# A nanobody against DNA polymerase subunit beta

The nanobody covers a largely hydrophobic, helical surface on DNA polymerase subunit beta from Bacteroidales, where phenylalanines and valines lie among charged side chains.

Target sequence: MKTREEYIALITSHAEELQNTFGITSLRLFGSVARNQHHEGSDVDIYVEMPPKFFLVVRLKVYLEALLGCPVDIIRKHQHLNPFLLKEIEKDGIEVIANRNER

Starting nanobody: QVQLVESGGGLVQPGGSLRLSCAASGFTLRPGYLYGMGWFRQAPGQGLEAVAAILWSSGSTYYADSVKGRFTISRDNSKNTLYLQMNSLRAEDTAVYYCAAFIPDLGGPYRLNIYWGQGTLVTVSS

Co-folded model of the target and the binder:
Amino acid sequence: MKTREEYIALITSHAEELQNTFGITSLRLFGSVARNQHHEGSDVDIYVEMPPKFFLVVRLKVYLEALLGCPVDIIRKHQHLNPFLLKEIEKDGIEVIANRNER
Amino acid sequence: QVQLVESGGGLVQPGGSLRLSCAASGFTLRPGYLYGMGWFRQAPGQGLEAVAAILWSSGSTYYADSVKGRFTISRDNSKNTLYLQMNSLRAEDTAVYYCAAFIPDLGGPYRLNIYWGQGTLVTVSS
């Protein structure tokens, strides 16, 4: 089982590929990993801004699962996200890849 | 239980053709239970590469640039089977080919599960 900080380091070290290949403009960890409450077998929950292309999201999931060595759940930002999920992300989310012009 | 069984791999000469099949069981192939299916491959010493995929409801397809014009993905809903027709095969197509199913997680916020077959080996060699 990797620590939260190890997951962050792996994602950060591959940030250029994530941005260039998958069009990611921002990425946050959330859920049990972000809260530092995860255990063996926990998924890594990831919230991203990226193009709304289903197969690109599938490819990202495969890439990240290989990189992180565990199941990854990807939530792409869009207008109709569950408000309770958005509150969790805003409360506990850890920004790993930031938009350069983020406000 | 989701189960995917690939077949049709083997040894073929460059320029040859193979047709891979993936028999799916343990789920219904209807809207809302399956987003799509696809083929991934892994060459020795390489990571997984997405080869081709199809959305189940719309029939929209994806192909990797390296296989466009040579490979065709198709499905037969009556047999719950996914196919990959591979023509004009090249040595660089040598890999283990895996069938994948993209199934939503219905227990909470939208999430995607990928279920994998065990793989079928394709070797392209003279």
């Amino acid at each position: 089982m990797k620590t939260r900080e190890e997951y962050i380091a792996l994602i950060t070290s591959h940030a250029e590929e994530l941005q260039n290949t998958f069009g990611i403009t921002s990425l946050r960890l959330f859920g049990s990993v972000a809260r530092n409450q995860h255990h063996e077998g926990s998924d890594v929950d990831i919230y991203v801004e990226m193009p709304p292309k289903f197969f690109l999201v599938v490819r990202l999931k495969v890439y990240l699962e290989a990189l992180l060595g565990c199941p990854v759940d990807i939530i792409r930002k869009h207008q109709h996200l569950n408000p309770f999920l958005l509150k969790e992300i805003e409360k506990d989310g850890i920004e790993v890849i930031a938009n350069r012009n983020e406000r | 239980q989701v189960q995917l069984v690939e077949s049709g791999g083997g040894l073929v000469q460059p320029g040859g053709s193979l047709r891979l099949s993936c028999a799916a069981s343990g789920f219904t192939l209807r809207p809302g239970y399956l987003y799509g299916m696809g083929w991934f491959r892994q060459a020795p010493g390489q990571g997984l590469e997405a080869v081709a995929a199809i959305l189940w409801s719309s029939g929209s397809t994806y192909y990797a640039d390296s296989v466009k014009g040579r490979f065709t993905i198709s499905r037969d809903n009556s047999k719950n089977t996914l196919y990959l027709q591979m023509n004009s095969l090249r040595a660089e197509d040598t890999a283990v080919y895996y069938c994948a199913a993209f199934i939503p997680d219905l227990g909470g916020p939208y999430r995607l599960n990928i279920y994998w077959g065990q793989g079928t080996l394709v070797t392209v060699s003279s």

Numbering is sequential along each chain. At the start, binder Y35, A53, L55, Y62, F102 and L112 gather around target F54 and F55, while framework residues cover target R59 and V62. All structures and binding effects here come from computation, not measurement.

## The phenylalanine pair and its borders

What does A53->V/R111->W do to the starting design? The variant is predicted to bind far worse. A53 in CDR2 had rested against target F55, and R111 in CDR3 had formed salt bridges with target D45 and D73. The variant cannot be placed reliably, so crowding and lost charge pairing are only possible causes.

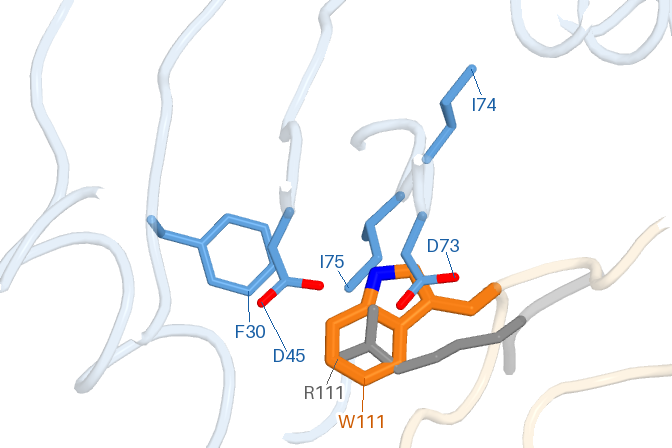
R111->W near target D45 and D73, with the old side chain gray, the new one orange and target residues blue. Here and below, any dashes link polar atoms that lie close in one sampled model; the discussion ignores those that don't recur across predictions.

How does L55->Q/L112->P fare? It scores above the start and becomes the running best. Binder position 55 lets go of target F54 and F55. Proline 112, lacking a backbone NH, loses the hydrogen bond to target K61 but lies against target F54, V57 and V58. This trial cannot divide the credit.

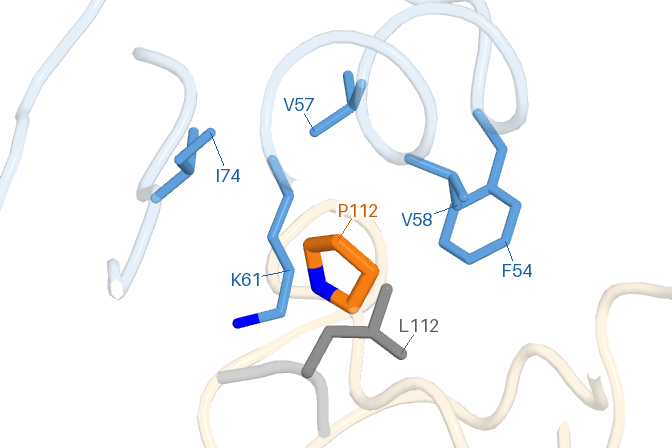
L112->P beside target F54, V57, V58 and K61.

## The middle of CDR3

What follows from G108->P alone? It is expected to reduce affinity sharply. The glycine had no lasting target contact, and the variant has no dependable placement. Proline may restrict the loop unfavorably in this sequence context.

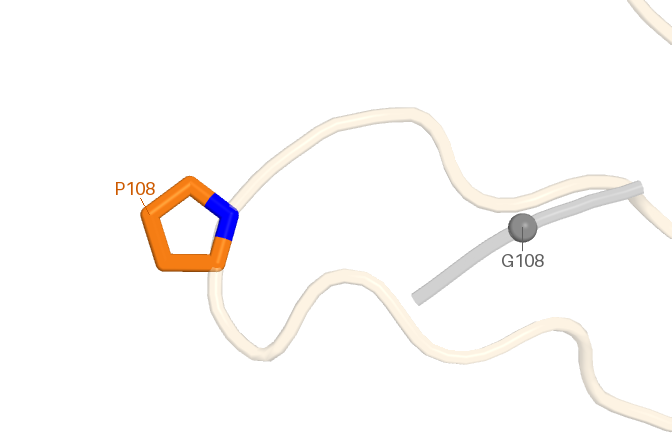
G108->P laid onto the earlier pose, with no target residue close enough to draw.

And G108->P/P109->N/P112->L? This combination is predicted to bind more tightly, and all three mutations carry forward. P108 meets target N82 and N109 meets target L85, while L112 only brushes the helix and Q55 reaches target F54. The effect of proline 108 apparently depends on its neighbors, perhaps because removing two other prolines frees the loop.

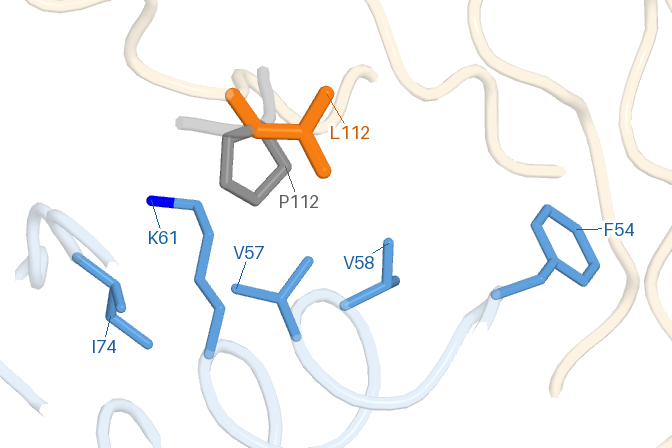
P112->L beside target V57, V58 and K61.

## Along the target helix

How does Q55->I compare with the running best? It scores below it. Glutamine lay against target F54, whereas isoleucine finds no steady partner, although binder L112 now reaches that ring. A more hydrophobic side chain does not guarantee contact.

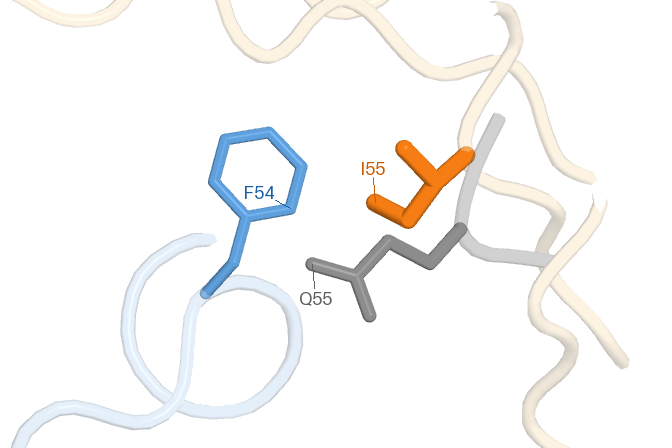
Q55->I beside target F54.

What happens with Y35->H/F102->Y/I114->M? The design is predicted to bind far more weakly. Y35 had touched target F54, F102 target F55 and V58, and I114 target K61. Added polarity may suit this patch poorly, but no trustworthy structure shows which mutation matters.

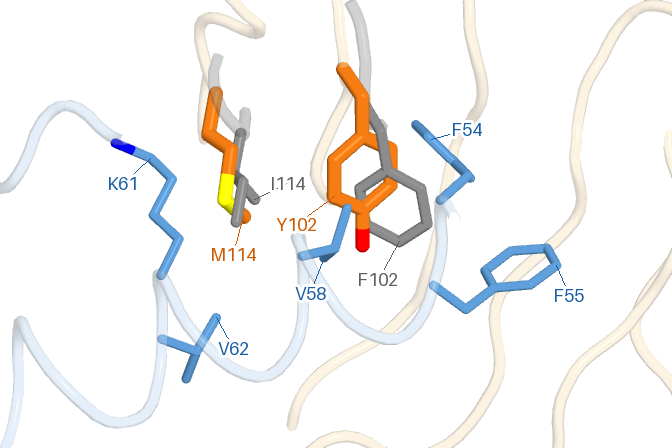
F102->Y/I114->M near target F54, F55, V58 and K61.

Where does Y35->D/R111->I/I114->V land? It scores far below the running best. The three positions still touch target F54, D73 and K61 respectively, but isoleucine cannot keep the salt bridge to target D73, and binder F102 leaves target F55. Placing aspartate against a phenylalanine may also be costly.

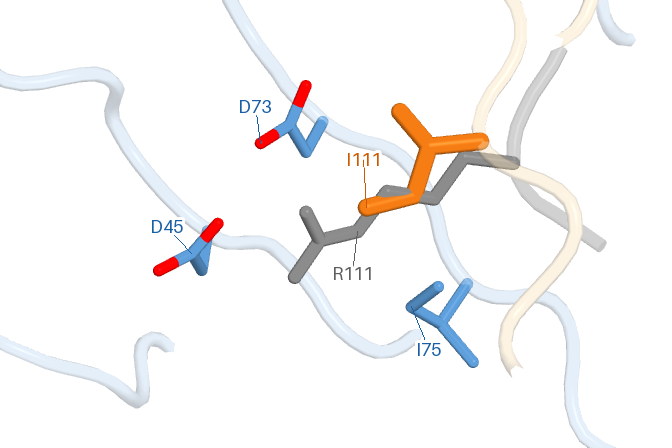
R111->I near target D45, D73 and I75.

## CDR2 and the edges of the patch

What does Q55->L do by itself? It is predicted to bind worse. Leucine reaches target F55 as well as F54, and binder L112 gains target F54, but framework F40 and A50 lose target F55. The local gain may come at the expense of fit elsewhere.

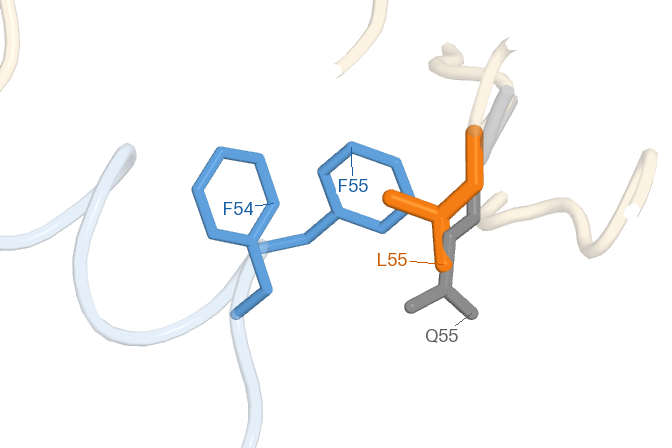
Q55->L beside target F54 and F55.

What about Q55->L/W56->L/P104->E? This set is expected to enhance affinity and becomes the running best. Position 55 stays on target F54, and position 56 has no steady contact before or after. E104, unlike the proline, touches target F54 and forms a salt bridge with target R76.

The binder shifts: L34 replaces Y35 against target F54, and the backbones of G107 and P108 hydrogen-bond to target H78 and N82. These polar links plausibly help, though E104 is not tested alone.

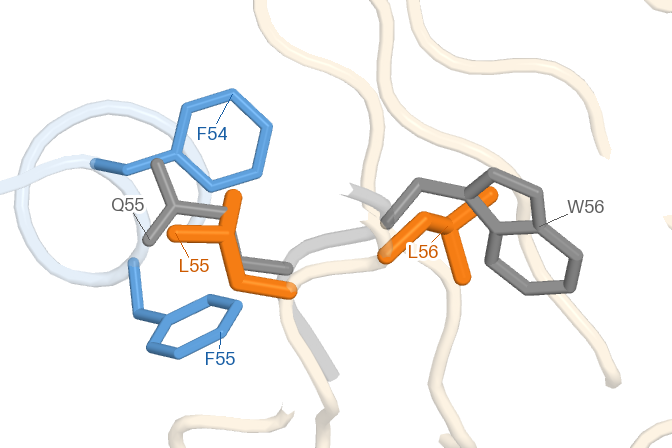
Q55->L/W56->L near target F54 and F55.

How does L55->Q behave in this setting? It is predicted to bind better and is kept. Glutamine touches target F54 and F55, where leucine touched only the former. Its methylenes may meet the rings while its amide tolerates water.

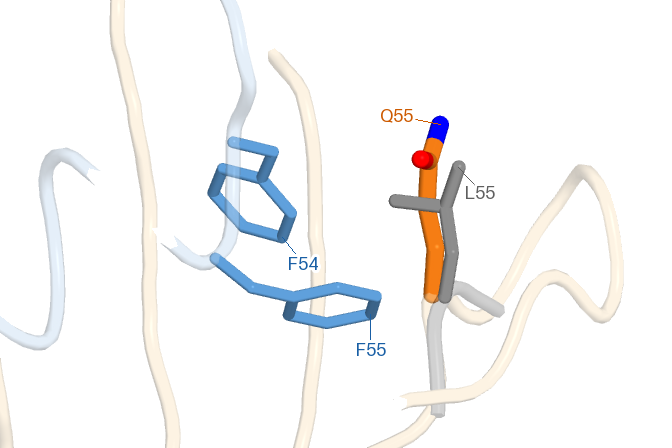
L55->Q beside target F54 and F55.

What comes of L34->E/Q55->I/N109->D? Predicted binding is about the same, so the running best stands. E34 stays against target F54. I55 loses target F55, which binder F40, A50 and F102 pick up, and D109 turns a glancing contact with target N82 into a hydrogen bond. Gains and losses may cancel.

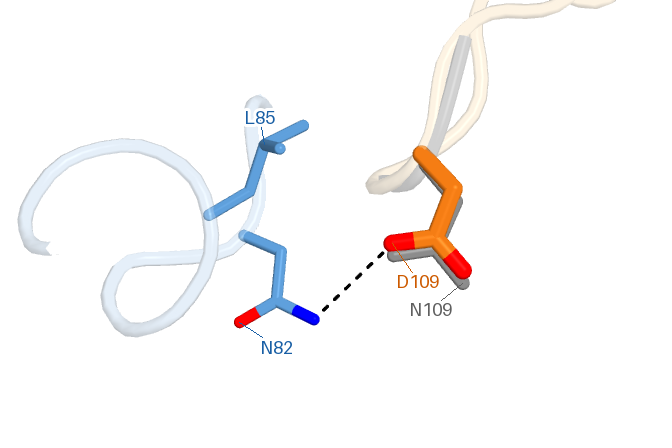
N109->D near target N82 and L85.

## CDR3 across helix, strand and loop

What is the effect of F102->R? A large reduction in affinity is expected. The phenylalanine had nestled against target F54 and V58. The variant yields no reliable arrangement, but burying a charge among those nonpolar groups is a likely penalty.

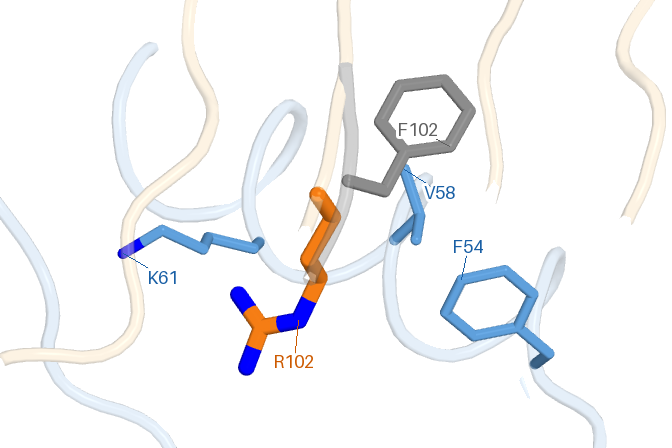
F102->R laid onto the earlier pose, near target F54, V58 and K61.

How does S60->G/P108->L/N109->R turn out? It scores far below the running best. Position 60 still grazes target F55, and L108 keeps the backbone bond to target N82. However, R109 loses asparagine's light contacts, and the links to target R76 and H78 disappear, suggesting a disturbance along CDR3.

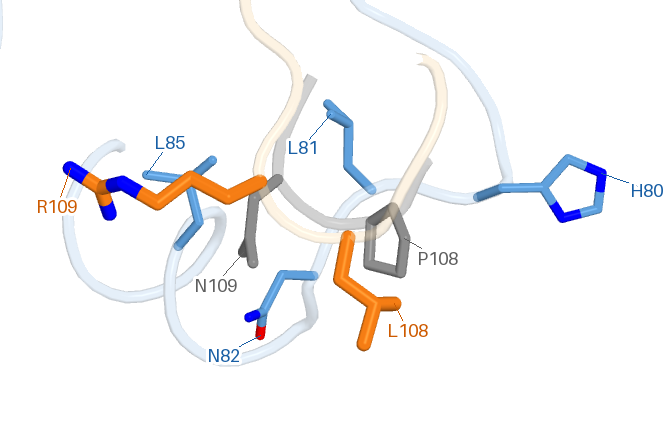
P108->L/N109->R near target H80, L81, N82 and L85.

And Y110->N/L112->D? The pair is predicted to bind much worse, with no credible placement. Y110 had spanned target I74, I75, R76 and H78, while L112 covered target V57, V58 and K61. Small polar replacements probably cannot supply that broad packing.

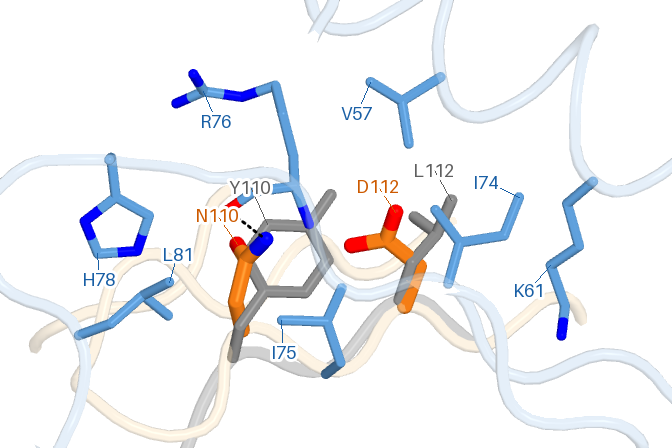
Y110->N/L112->D near target V57, K61, I74, R76 and H78.

## Around the aromatic center

What does A53->I change? The variant is predicted to bind more weakly. Isoleucine touches target F55 as alanine did, and binder S60 makes fuller contact with that ring. The contacts do not explain the loss.

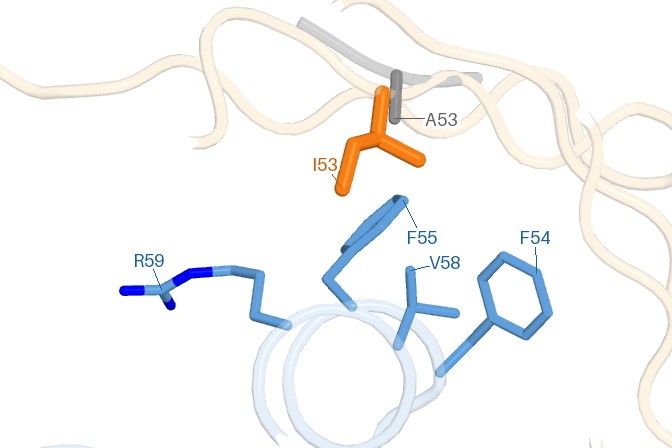
A53->I near target F54, F55, V58 and R59.

How does T61->R/F102->Y/Y110->N perform? It is expected to reduce affinity greatly. Binder R61 loses a faint contact with target F55, Y102 trades target V58 for V57, and N110 leaves the strand for target L81 and N82. In the shifted pose, binder L34 and Q55 lose target F54, which a new hydrogen bond to target N82 apparently cannot offset.

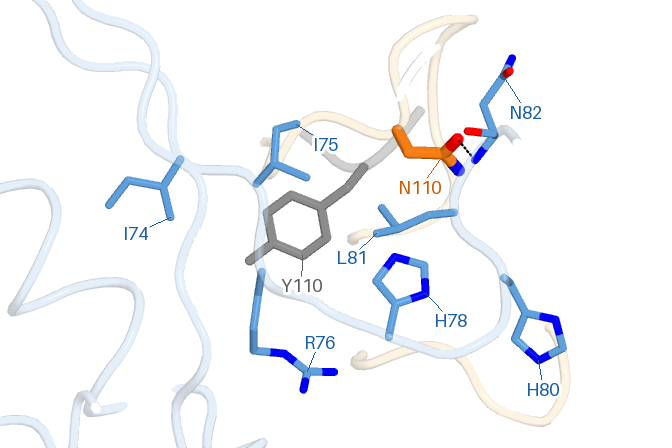
Y110->N near target I74, R76, L81 and N82.

What results from Y35->P/A53->I/L112->N? The design scores far below the running best. P35 presses on target F54 more than tyrosine did, I53 adds target R59, and N112 exchanges the target valines for hydrogen bonds to target K61 and I74. As the binder shifts, L34, F102 and E104 all leave target F54, a loss that may outweigh the new bonds.

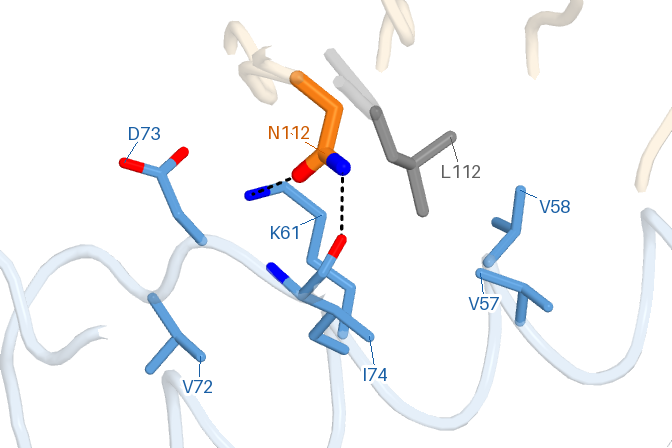
L112->N near target V57, V58, K61 and I74.

Where does Y35->D/F102->H/P108->F stand? It is predicted to bind far worse. The binder adopts a different pose, with D35 pairing with target R76 and H102 hydrogen-bonding to the backbone of target I74, while F108 loses target N82. Attractive individual contacts need not add up to a better interface.

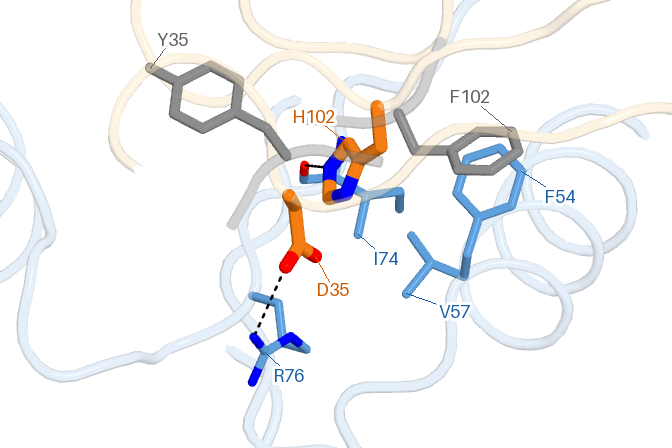
F102->H/Y35->D near target F54, I74 and R76, with the old binder laid onto the new pose.

What does Q55->I/F102->L bring? Much weaker binding is predicted, and the complex cannot be modelled with confidence. Q55 had touched target F54 and F55, and F102 target F54 and V58. Leucine may be a poor substitute for a flat ring, though both mutations could contribute.

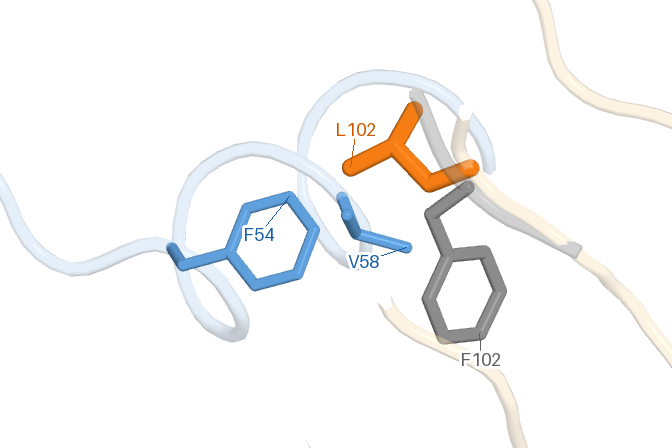
F102->L laid onto the earlier pose, near target F54 and V58.

## What this surface wants from a binder

The overall best design carries L55->Q/W56->L/P104->E/G108->P/P109->N. It is predicted to bind far better than the start, through a confidently modelled interface.

Final nanobody: QVQLVESGGGLVQPGGSLRLSCAASGFTLRPGYLYGMGWFRQAPGQGLEAVAAIQLSSGSTYYADSVKGRFTISRDNSKNTLYLQMNSLRAEDTAVYYCAAFIEDLGPNYRLNIYWGQGTLVTVSS

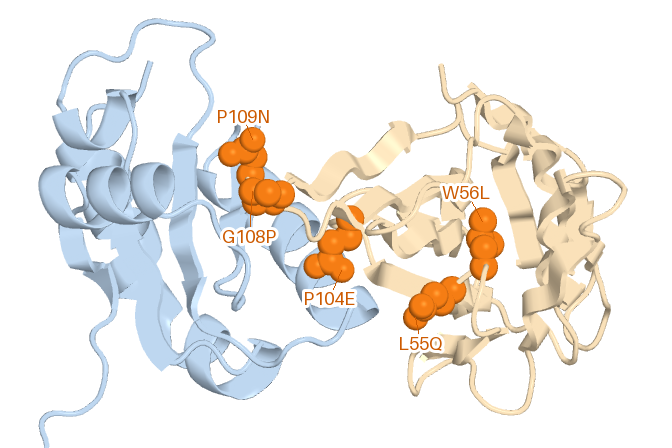
The whole final complex, with the target pale blue, the binder pale orange and side chains that differ from the start as orange spheres.

The predictions favor nonpolar cover for the target helix: binder F102 against target F54 and V58, L112 and I114 near target K61, and framework F40, L48 and W116 around target V62. Beside target F55, they prefer small alanine to isoleucine at binder position 53. At binder position 55, glutamine scores above leucine and isoleucine when changed alone.

Beyond the helix, they favor a CDR3 with acidic E104 facing target R76, aromatic Y110 across the strand, and backbone hydrogen bonds to target H78 and N82. Support for these features comes from combined mutations, and introducing P108 is favored only alongside the removal of nearby prolines.

The predictions argue against arginine at binder position 102, against combinations that put small polar residues at 110 or 112, and against trading the packing around target F54 for extra polar bonds.